# A nanobody meets a halobacterial output domain

The surface this nanobody covers is made of a short helix, a strand and the loop that joins them. Hydrophobic side chains lie between helix and strand, with polar and charged groups around them. The target is a halobacterial output domain-containing protein from Halobacteria, possibly just one domain of it.

Target sequence: MTKTDVVTSVVKAVAAQDGVEPAELDLLYEYIDPEILENLCDQEKGDWNFTFQYSDHQVTLTHEGQIFVDGVLHTTSVSTTGE

Starting nanobody: QVQLQESGGGLVQAGGSLRLSCAASGNTSSIDVMGWYRQAPGKERELVASILRGGATIYADSVKGRFTISRDNAKNTVYLQMNSLKPEDTAVYYCAAGDEFSLGRVSDGGEDYEYWGQGTQVTVSS

Computed backbone of the complex, before any changes:
Amino acid sequence: MTKTDVVTSVVKAVAAQDGVEPAELDLLYEYIDPEILENLCDQEKGDWNFTFQYSDHQVTLTHEGQIFVDGVLHTTSVSTTGE
Amino acid sequence: QVQLQESGGGLVQAGGSLRLSCAASGNTSSIDVMGWYRQAPGKERELVASILRGGATIYADSVKGRFTISRDNAKNTVYLQMNSLKPEDTAVYYCAAGDEFSLGRVSDGGEDYEYWGQGTQVTVSS
Repeated sequence: MTKTDVVTSVVKAVAAQDGVEPAELDLLYEYIDPEILENLCDQEKGDWNFTFQYSDHQVTLTHEGQIFVDGVLHTTSVSTTGE
Repeated sequence: QVQLQESGGGLVQAGGSLRLSCAASGNTSSIDVMGWYRQAPGKERELVASILRGGATIYADSVKGRFTISRDNAKNTVYLQMNSLKPEDTAVYYCAAGDEFSLGRVSDGGEDYEYWGQGTQVTVSS
């Protein structure tokens, strides 16, 4: 998947958790360099879980492309090999 | 230049705990990521856990829930608390450090990490 899609998916997942529109959230860059997320998603293998702070939430991105916000799985499409 | 000094390895019985430490010295301002890789005899080096300066963490699935990585930025030191140890955790544990791009190939034995320690042996007996 493209690097832009993981950033969008993370922001959408946190916005959904908070019941707000993505535009109402703090900028992701203020909490983590988005390139880190994009580089992790470009990998085709591994058994890893990446956890970071965004706003007042703990966000986990898995090697399978799942996004958890405070332990709750969100139905966002993030692919480590494209869409 | 950065030098990494590991400590805390040893022999422990299954179900036991160990805590590894790795202190970075030298020109550490460029270090964004520190972490641990391990290599058992006859196997490839594999990720255990890494932590970014800001506190973000990455774990291999095989150790998540049992191992905890933490970082003291003032001391440029990373710690790996290893609980519920199993014989399959037996390996040489290597500290690694680098910039944020070190995570570029997290599952390839850490090849993008610039600095490496000498390794510390962890042996878990039944």

Residues are numbered sequentially along each chain, not by an antibody scheme. At the start, the binder's CDR2 runs alongside the target's strand, making backbone hydrogen bonds with Asn49 and Thr51, while CDR3 reaches the target's Ile36, Gln43 and Lys45.

Every structure and outcome here is a computed prediction, with no assay behind it. Each design makes one substitution in the current lead, which begins as the starting nanobody.

## A56L

The binder's Ala56, in CDR2, rests against the target's Phe50 and Phe52. With leucine in its place, the design is predicted to bind far more loosely than the current lead. No reliable pose emerges. Leucine suits aromatic neighbours chemically, so the likely problem is space.

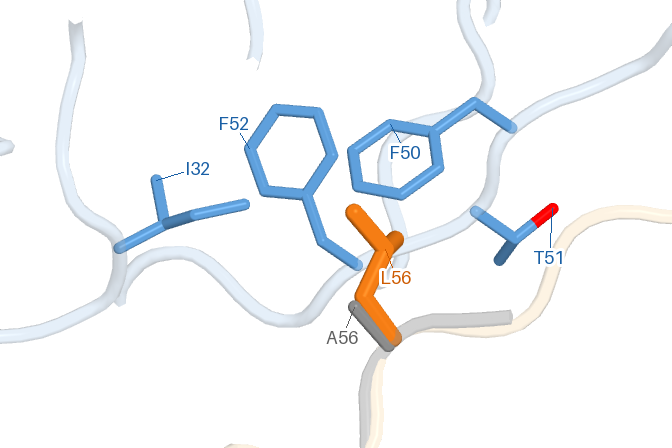
A56L laid onto the earlier pose near the target's Ile32, Phe50, Thr51 and Phe52, with the old side chain gray, the new one orange and target residues blue. Each close-up shows one of several predicted models, with close polar atoms joined by dashes; the text goes by what most predictions agree on, which may be fewer bonds.

## A56V

Valine is a smaller step up from the same alanine beside the target's two phenylalanines. Predicted binding is again much lower, and the model cannot settle on a pose. Apparently even two extra methyl groups are too much here.

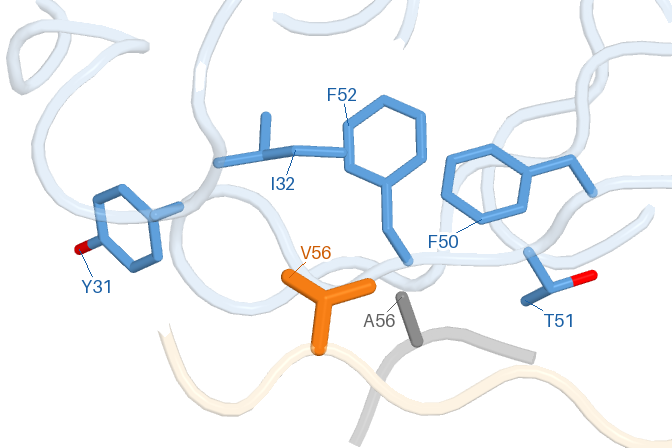
A56V with the target's Tyr31, Ile32, Phe50, Thr51 and Phe52.

## E100L

Glu100, in the binder's CDR3, touches the target's Asp33 and Ile36 and sits near the like charges of Asp33 and Glu35. Following E100L, the modelled complex is far less stable, with no dependable pose. Removing the repulsion is evidently not enough, perhaps because a branched, oily side chain fits poorly at this acidic rim.

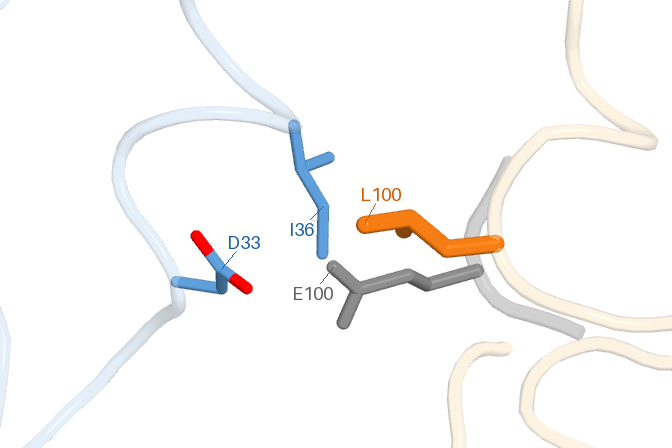
E100L laid onto the earlier pose, beside the target's Asp33 and Ile36.

## V106I

Val106, in CDR3, lies against the target's Gln43 and hydrogen-bonds to it through the backbone. Predicted binding after V106I is essentially unchanged. Isoleucine keeps both interactions, while the binder's Ile58 loses contact with the target's Trp48. The extra carbon seems to find nothing useful to do.

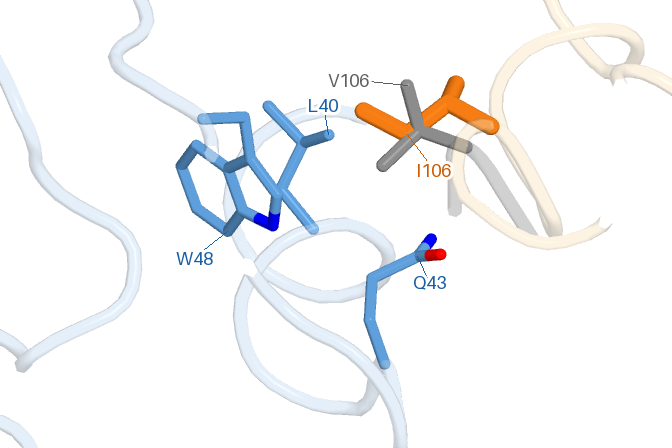
V106I with the target's Leu40, Gln43 and Trp48.

## F101H

Phe101, also in CDR3, only grazes the target's Glu35. Once histidine is in the sequence, affinity is expected to stay about the same. His101 has no consistent target contact, suggesting that the phenyl ring contributes little. The starting nanobody remains the current lead.

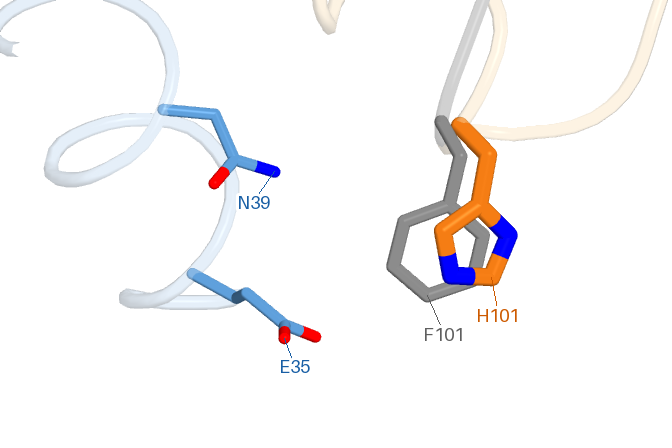
F101H with the target's Glu35 and Asn39.

## Y59Q

Tyr59, in CDR2, engages the target's Asn49 through a backbone-to-backbone hydrogen bond. The glutamine version is predicted to bind more tightly and becomes the current lead.

Gln59 keeps the backbone bond, adds another hydrogen bond to Asn49 and nestles against it, while the binder's Lys64 loses its contact there. A flexible amide can both donate and accept hydrogen bonds, which probably makes it a better partner for asparagine.

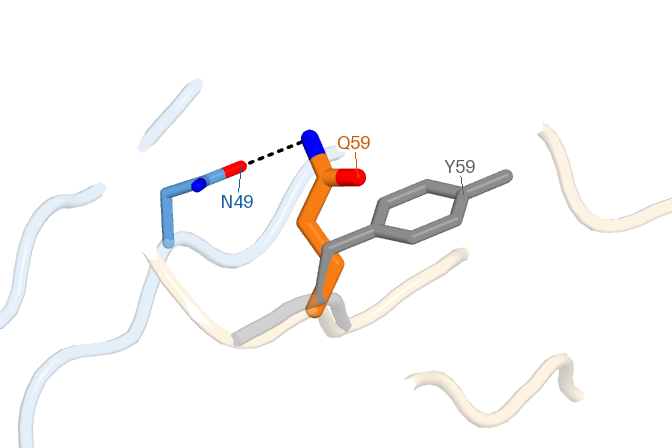
Y59Q with the target's Asn49.

## S107M

Ser107, in CDR3, touches the target's Lys45 and hydrogen-bonds to its backbone. For S107M, predicted binding is higher, and methionine is carried forward alongside Gln59.

Met107 gives up the Lys45 interactions but makes a backbone hydrogen bond to the target's Gln43 and lies across Gln43, Gly46 and Trp48. The binder's Asp108 now contacts Lys45. The gain likely comes from a long, pliable, nonpolar side chain covering surface that serine cannot reach.

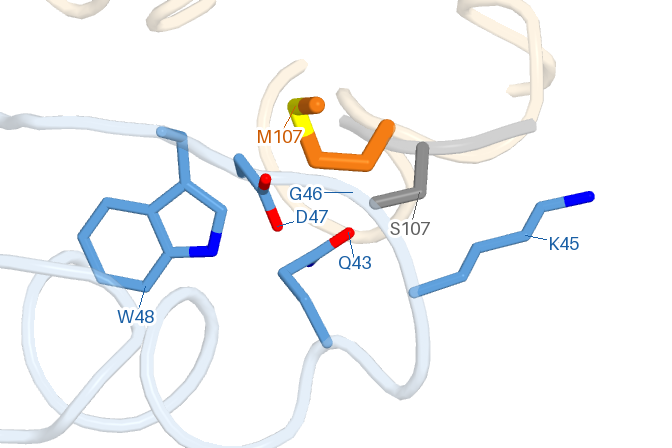
S107M with the target's Gln43, Lys45, Gly46, Asp47 and Trp48.

## I58Y

In the current lead, Ile58 of CDR2 sits among the target's Leu40, Trp48 and Phe50. Following the change to tyrosine, the complex is predicted to be much less stable. No trustworthy pose is found, and a rigid ring may simply be too large for this hydrophobic niche.

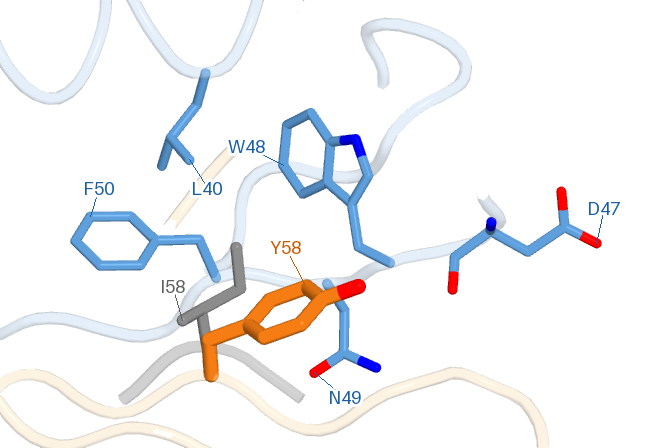
I58Y laid onto the earlier pose, among the target's Leu40, Asp47, Trp48, Asn49 and Phe50.

## M107I

The binder's Met107 spans the target's Gln43, Gly46 and Trp48. With isoleucine there, predicted binding is reduced, so methionine stays.

Ile107 retains the Gln43 and Trp48 interactions but misses Gly46, and the binder's Gly104 loses its backbone hydrogen bond to Gln43. New contacts from the binder's Leu52 and Leu103 to the target's Ile36 do not compensate. Reach and flexibility seem to matter here, beyond hydrophobicity alone.

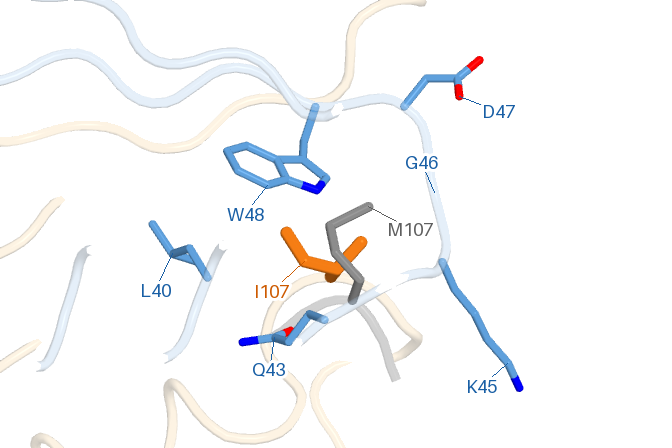
M107I with the target's Leu40, Gln43, Lys45, Gly46, Asp47 and Trp48.

## D108Q

Asp108, in CDR3, leans on the target's Lys45 and forms a salt bridge with it. With glutamine in place, expected affinity is about the same, and the lead keeps aspartate. Gln108 only brushes Lys45. The salt bridge appears dispensable, as is common where water competes for both charges.

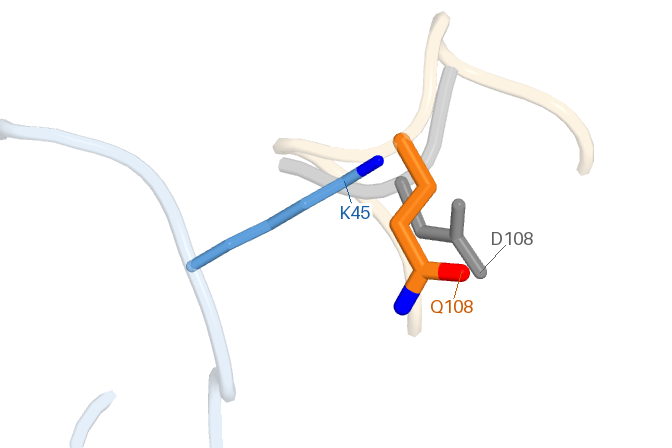
D108Q with the target's Lys45.

## V106Y

In the current lead, the binder's Val106 makes only glancing contact with the target's Leu40 and Gln43. The tyrosine design is predicted to be a looser binder.

Tyr106 finds no lasting contact, and the binder's Met107 loses its backbone hydrogen bond to Gln43. The framework's Asp61 is no longer close to the like charge of the target's Asp47, but any relief is insufficient. The bulky ring probably unsettles the neighbouring part of CDR3.

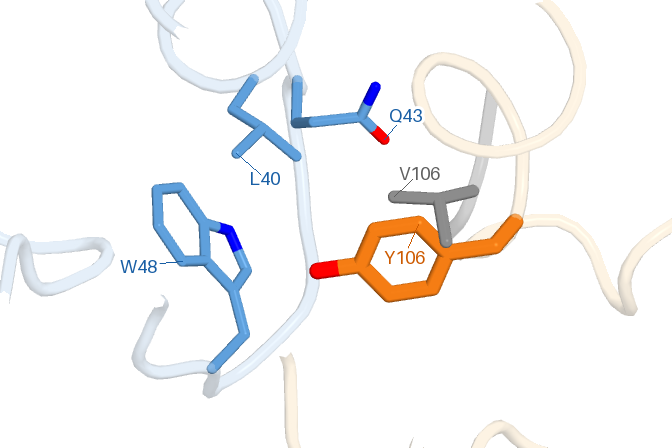
V106Y with the target's Leu40, Gln43 and Trp48.

## E100Q

The binder's Glu100 still touches the target's Ile36 and the similarly charged Asp33. For E100Q, predicted binding holds steady, and glutamate stays.

Gln100 replaces the repulsion with a hydrogen bond to Asp33 but loses the close packing against both residues, and these effects may cancel. Taken with the leucine result, this suggests that polarity or shape matters more here than charge.

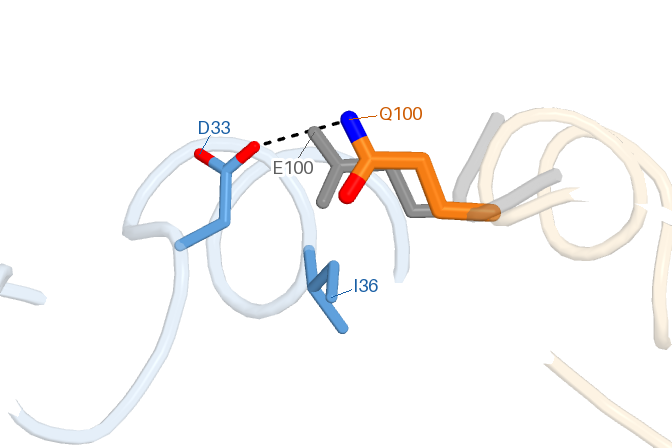
E100Q with the target's Asp33 and Ile36.

## I58K

Lysine now replaces the binder's Ile58 amid the target's Leu40, Trp48 and Phe50. The modelled complex is far less stable, and no convincing pose results. Burying a charge among nonpolar side chains is costly, which is the likely explanation.

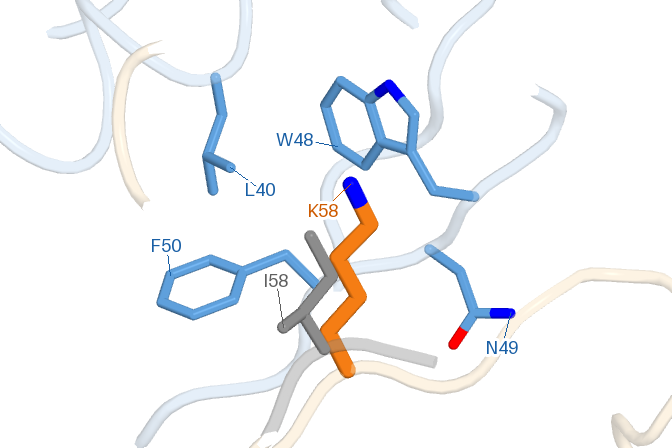
I58K laid onto the earlier pose, among the target's Leu40, Trp48, Asn49 and Phe50.

## V106S

Serine puts a small polar group in place of the binder's Val106, which skims the target's Leu40 and Gln43. Predicted binding is roughly unchanged, and valine is retained.

Ser106 just reaches Gln43. Elsewhere, the binder's Phe101 and Leu103 gain contacts with the target's Glu35 and Phe50 respectively, Ile58 loses Leu40, and Asp61 no longer sits close to the charge of Asp47. Position 106 appears to accept small or medium side chains without gaining from them.

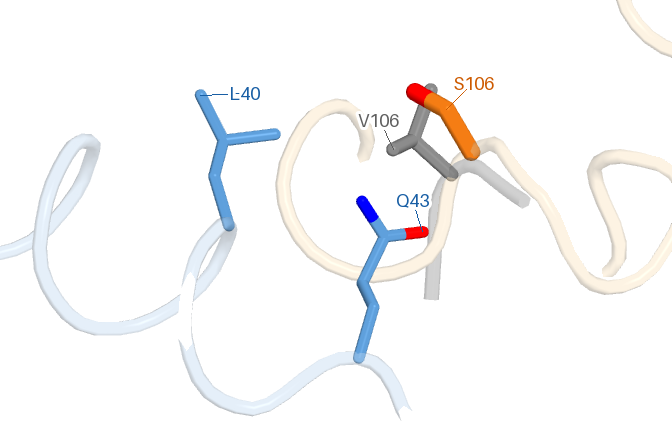
V106S with the target's Leu40 and Gln43.

## I58W

Tryptophan offers a large, mostly nonpolar replacement for the binder's Ile58 against the target's Leu40, Trp48 and Phe50. Once it is in the sequence, expected affinity is far lower, with no credible pose. Together with tyrosine and lysine, this points to a site that needs something both compact and nonpolar.

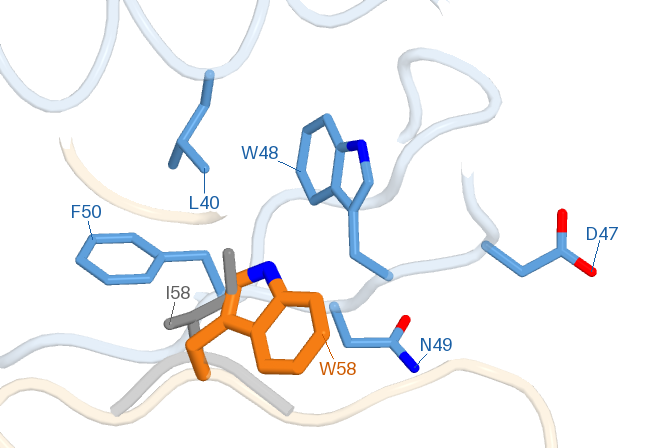
I58W laid onto the earlier pose, among the target's Leu40, Asp47, Trp48, Asn49 and Phe50.

## T57F

Thr57, in CDR2, pairs with the target's Thr51 through a backbone hydrogen bond. The phenylalanine design is predicted to bind more tightly and becomes the current lead.

Phe57 preserves that bond and adds close contact with Thr51. Side chains alternate direction along a strand, so position 57 probably faces away from the crowded side occupied by 56 and 58, leaving room for a ring.

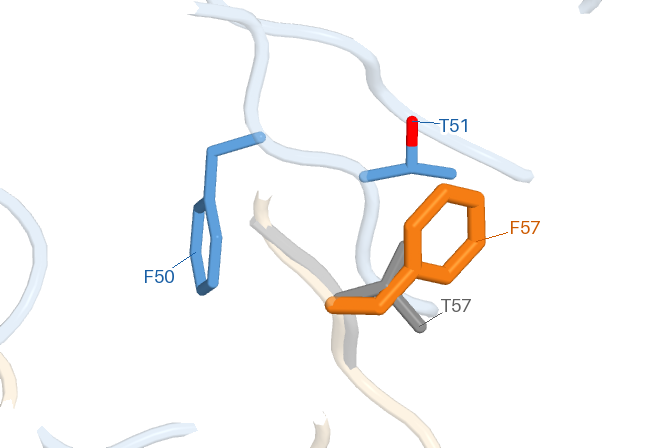
T57F with the target's Phe50 and Thr51.

## The resulting design

The best design carries Y59Q, S107M and T57F. It is predicted to bind far better than the starting nanobody, and its interface is modelled with confidence.

Final sequence: QVQLQESGGGLVQAGGSLRLSCAASGNTSSIDVMGWYRQAPGKERELVASILRGGAFIQADSVKGRFTISRDNAKNTVYLQMNSLKPEDTAVYYCAAGDEFSLGRVMDGGEDYEYWGQGTQVTVSS

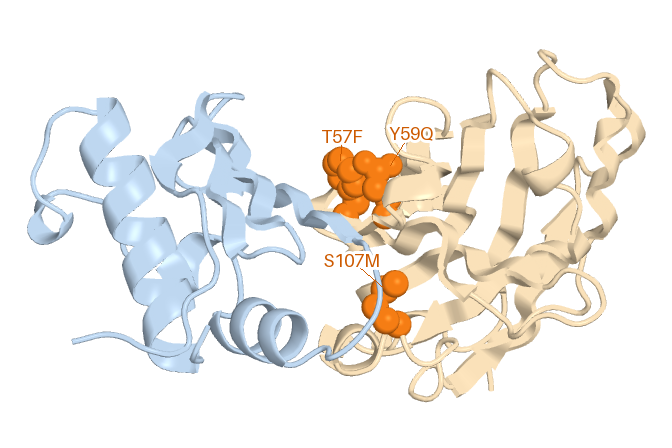
The whole final complex, with the target pale blue, the binder pale orange and the side chains that differ from the start as orange spheres.

## What this target wants from a binder

The predictions favor a binder that pairs with the target's strand, using the backbones of positions 57, 59 and 61 to bond with Thr51, Asn49 and Asp47. Side chains then build on that pairing, with an aromatic ring at 57 against Thr51 and an amide at 59 for Asn49.

The hydrophobic patch favors a close fit. The binder's Leu52 covers the target's Ile36 and Phe50, tiny Ala56 meets Phe50 and Phe52, and compact Ile58 sits against Leu40 and Trp48. In CDR3, a long, flexible methionine at 107 is preferred over the target's Gln43, Gly46 and Trp48, with backbone bonds from 104 and 107 holding Gln43.

Binder positions 101 and 108 tolerate the changes tried, and 100 accepts either glutamate or glutamine. The predictions argue against enlarging Ala56, placing a ring or a positive charge at 58, and using leucine at 100, tyrosine at 106 or a shorter, branched side chain at 107.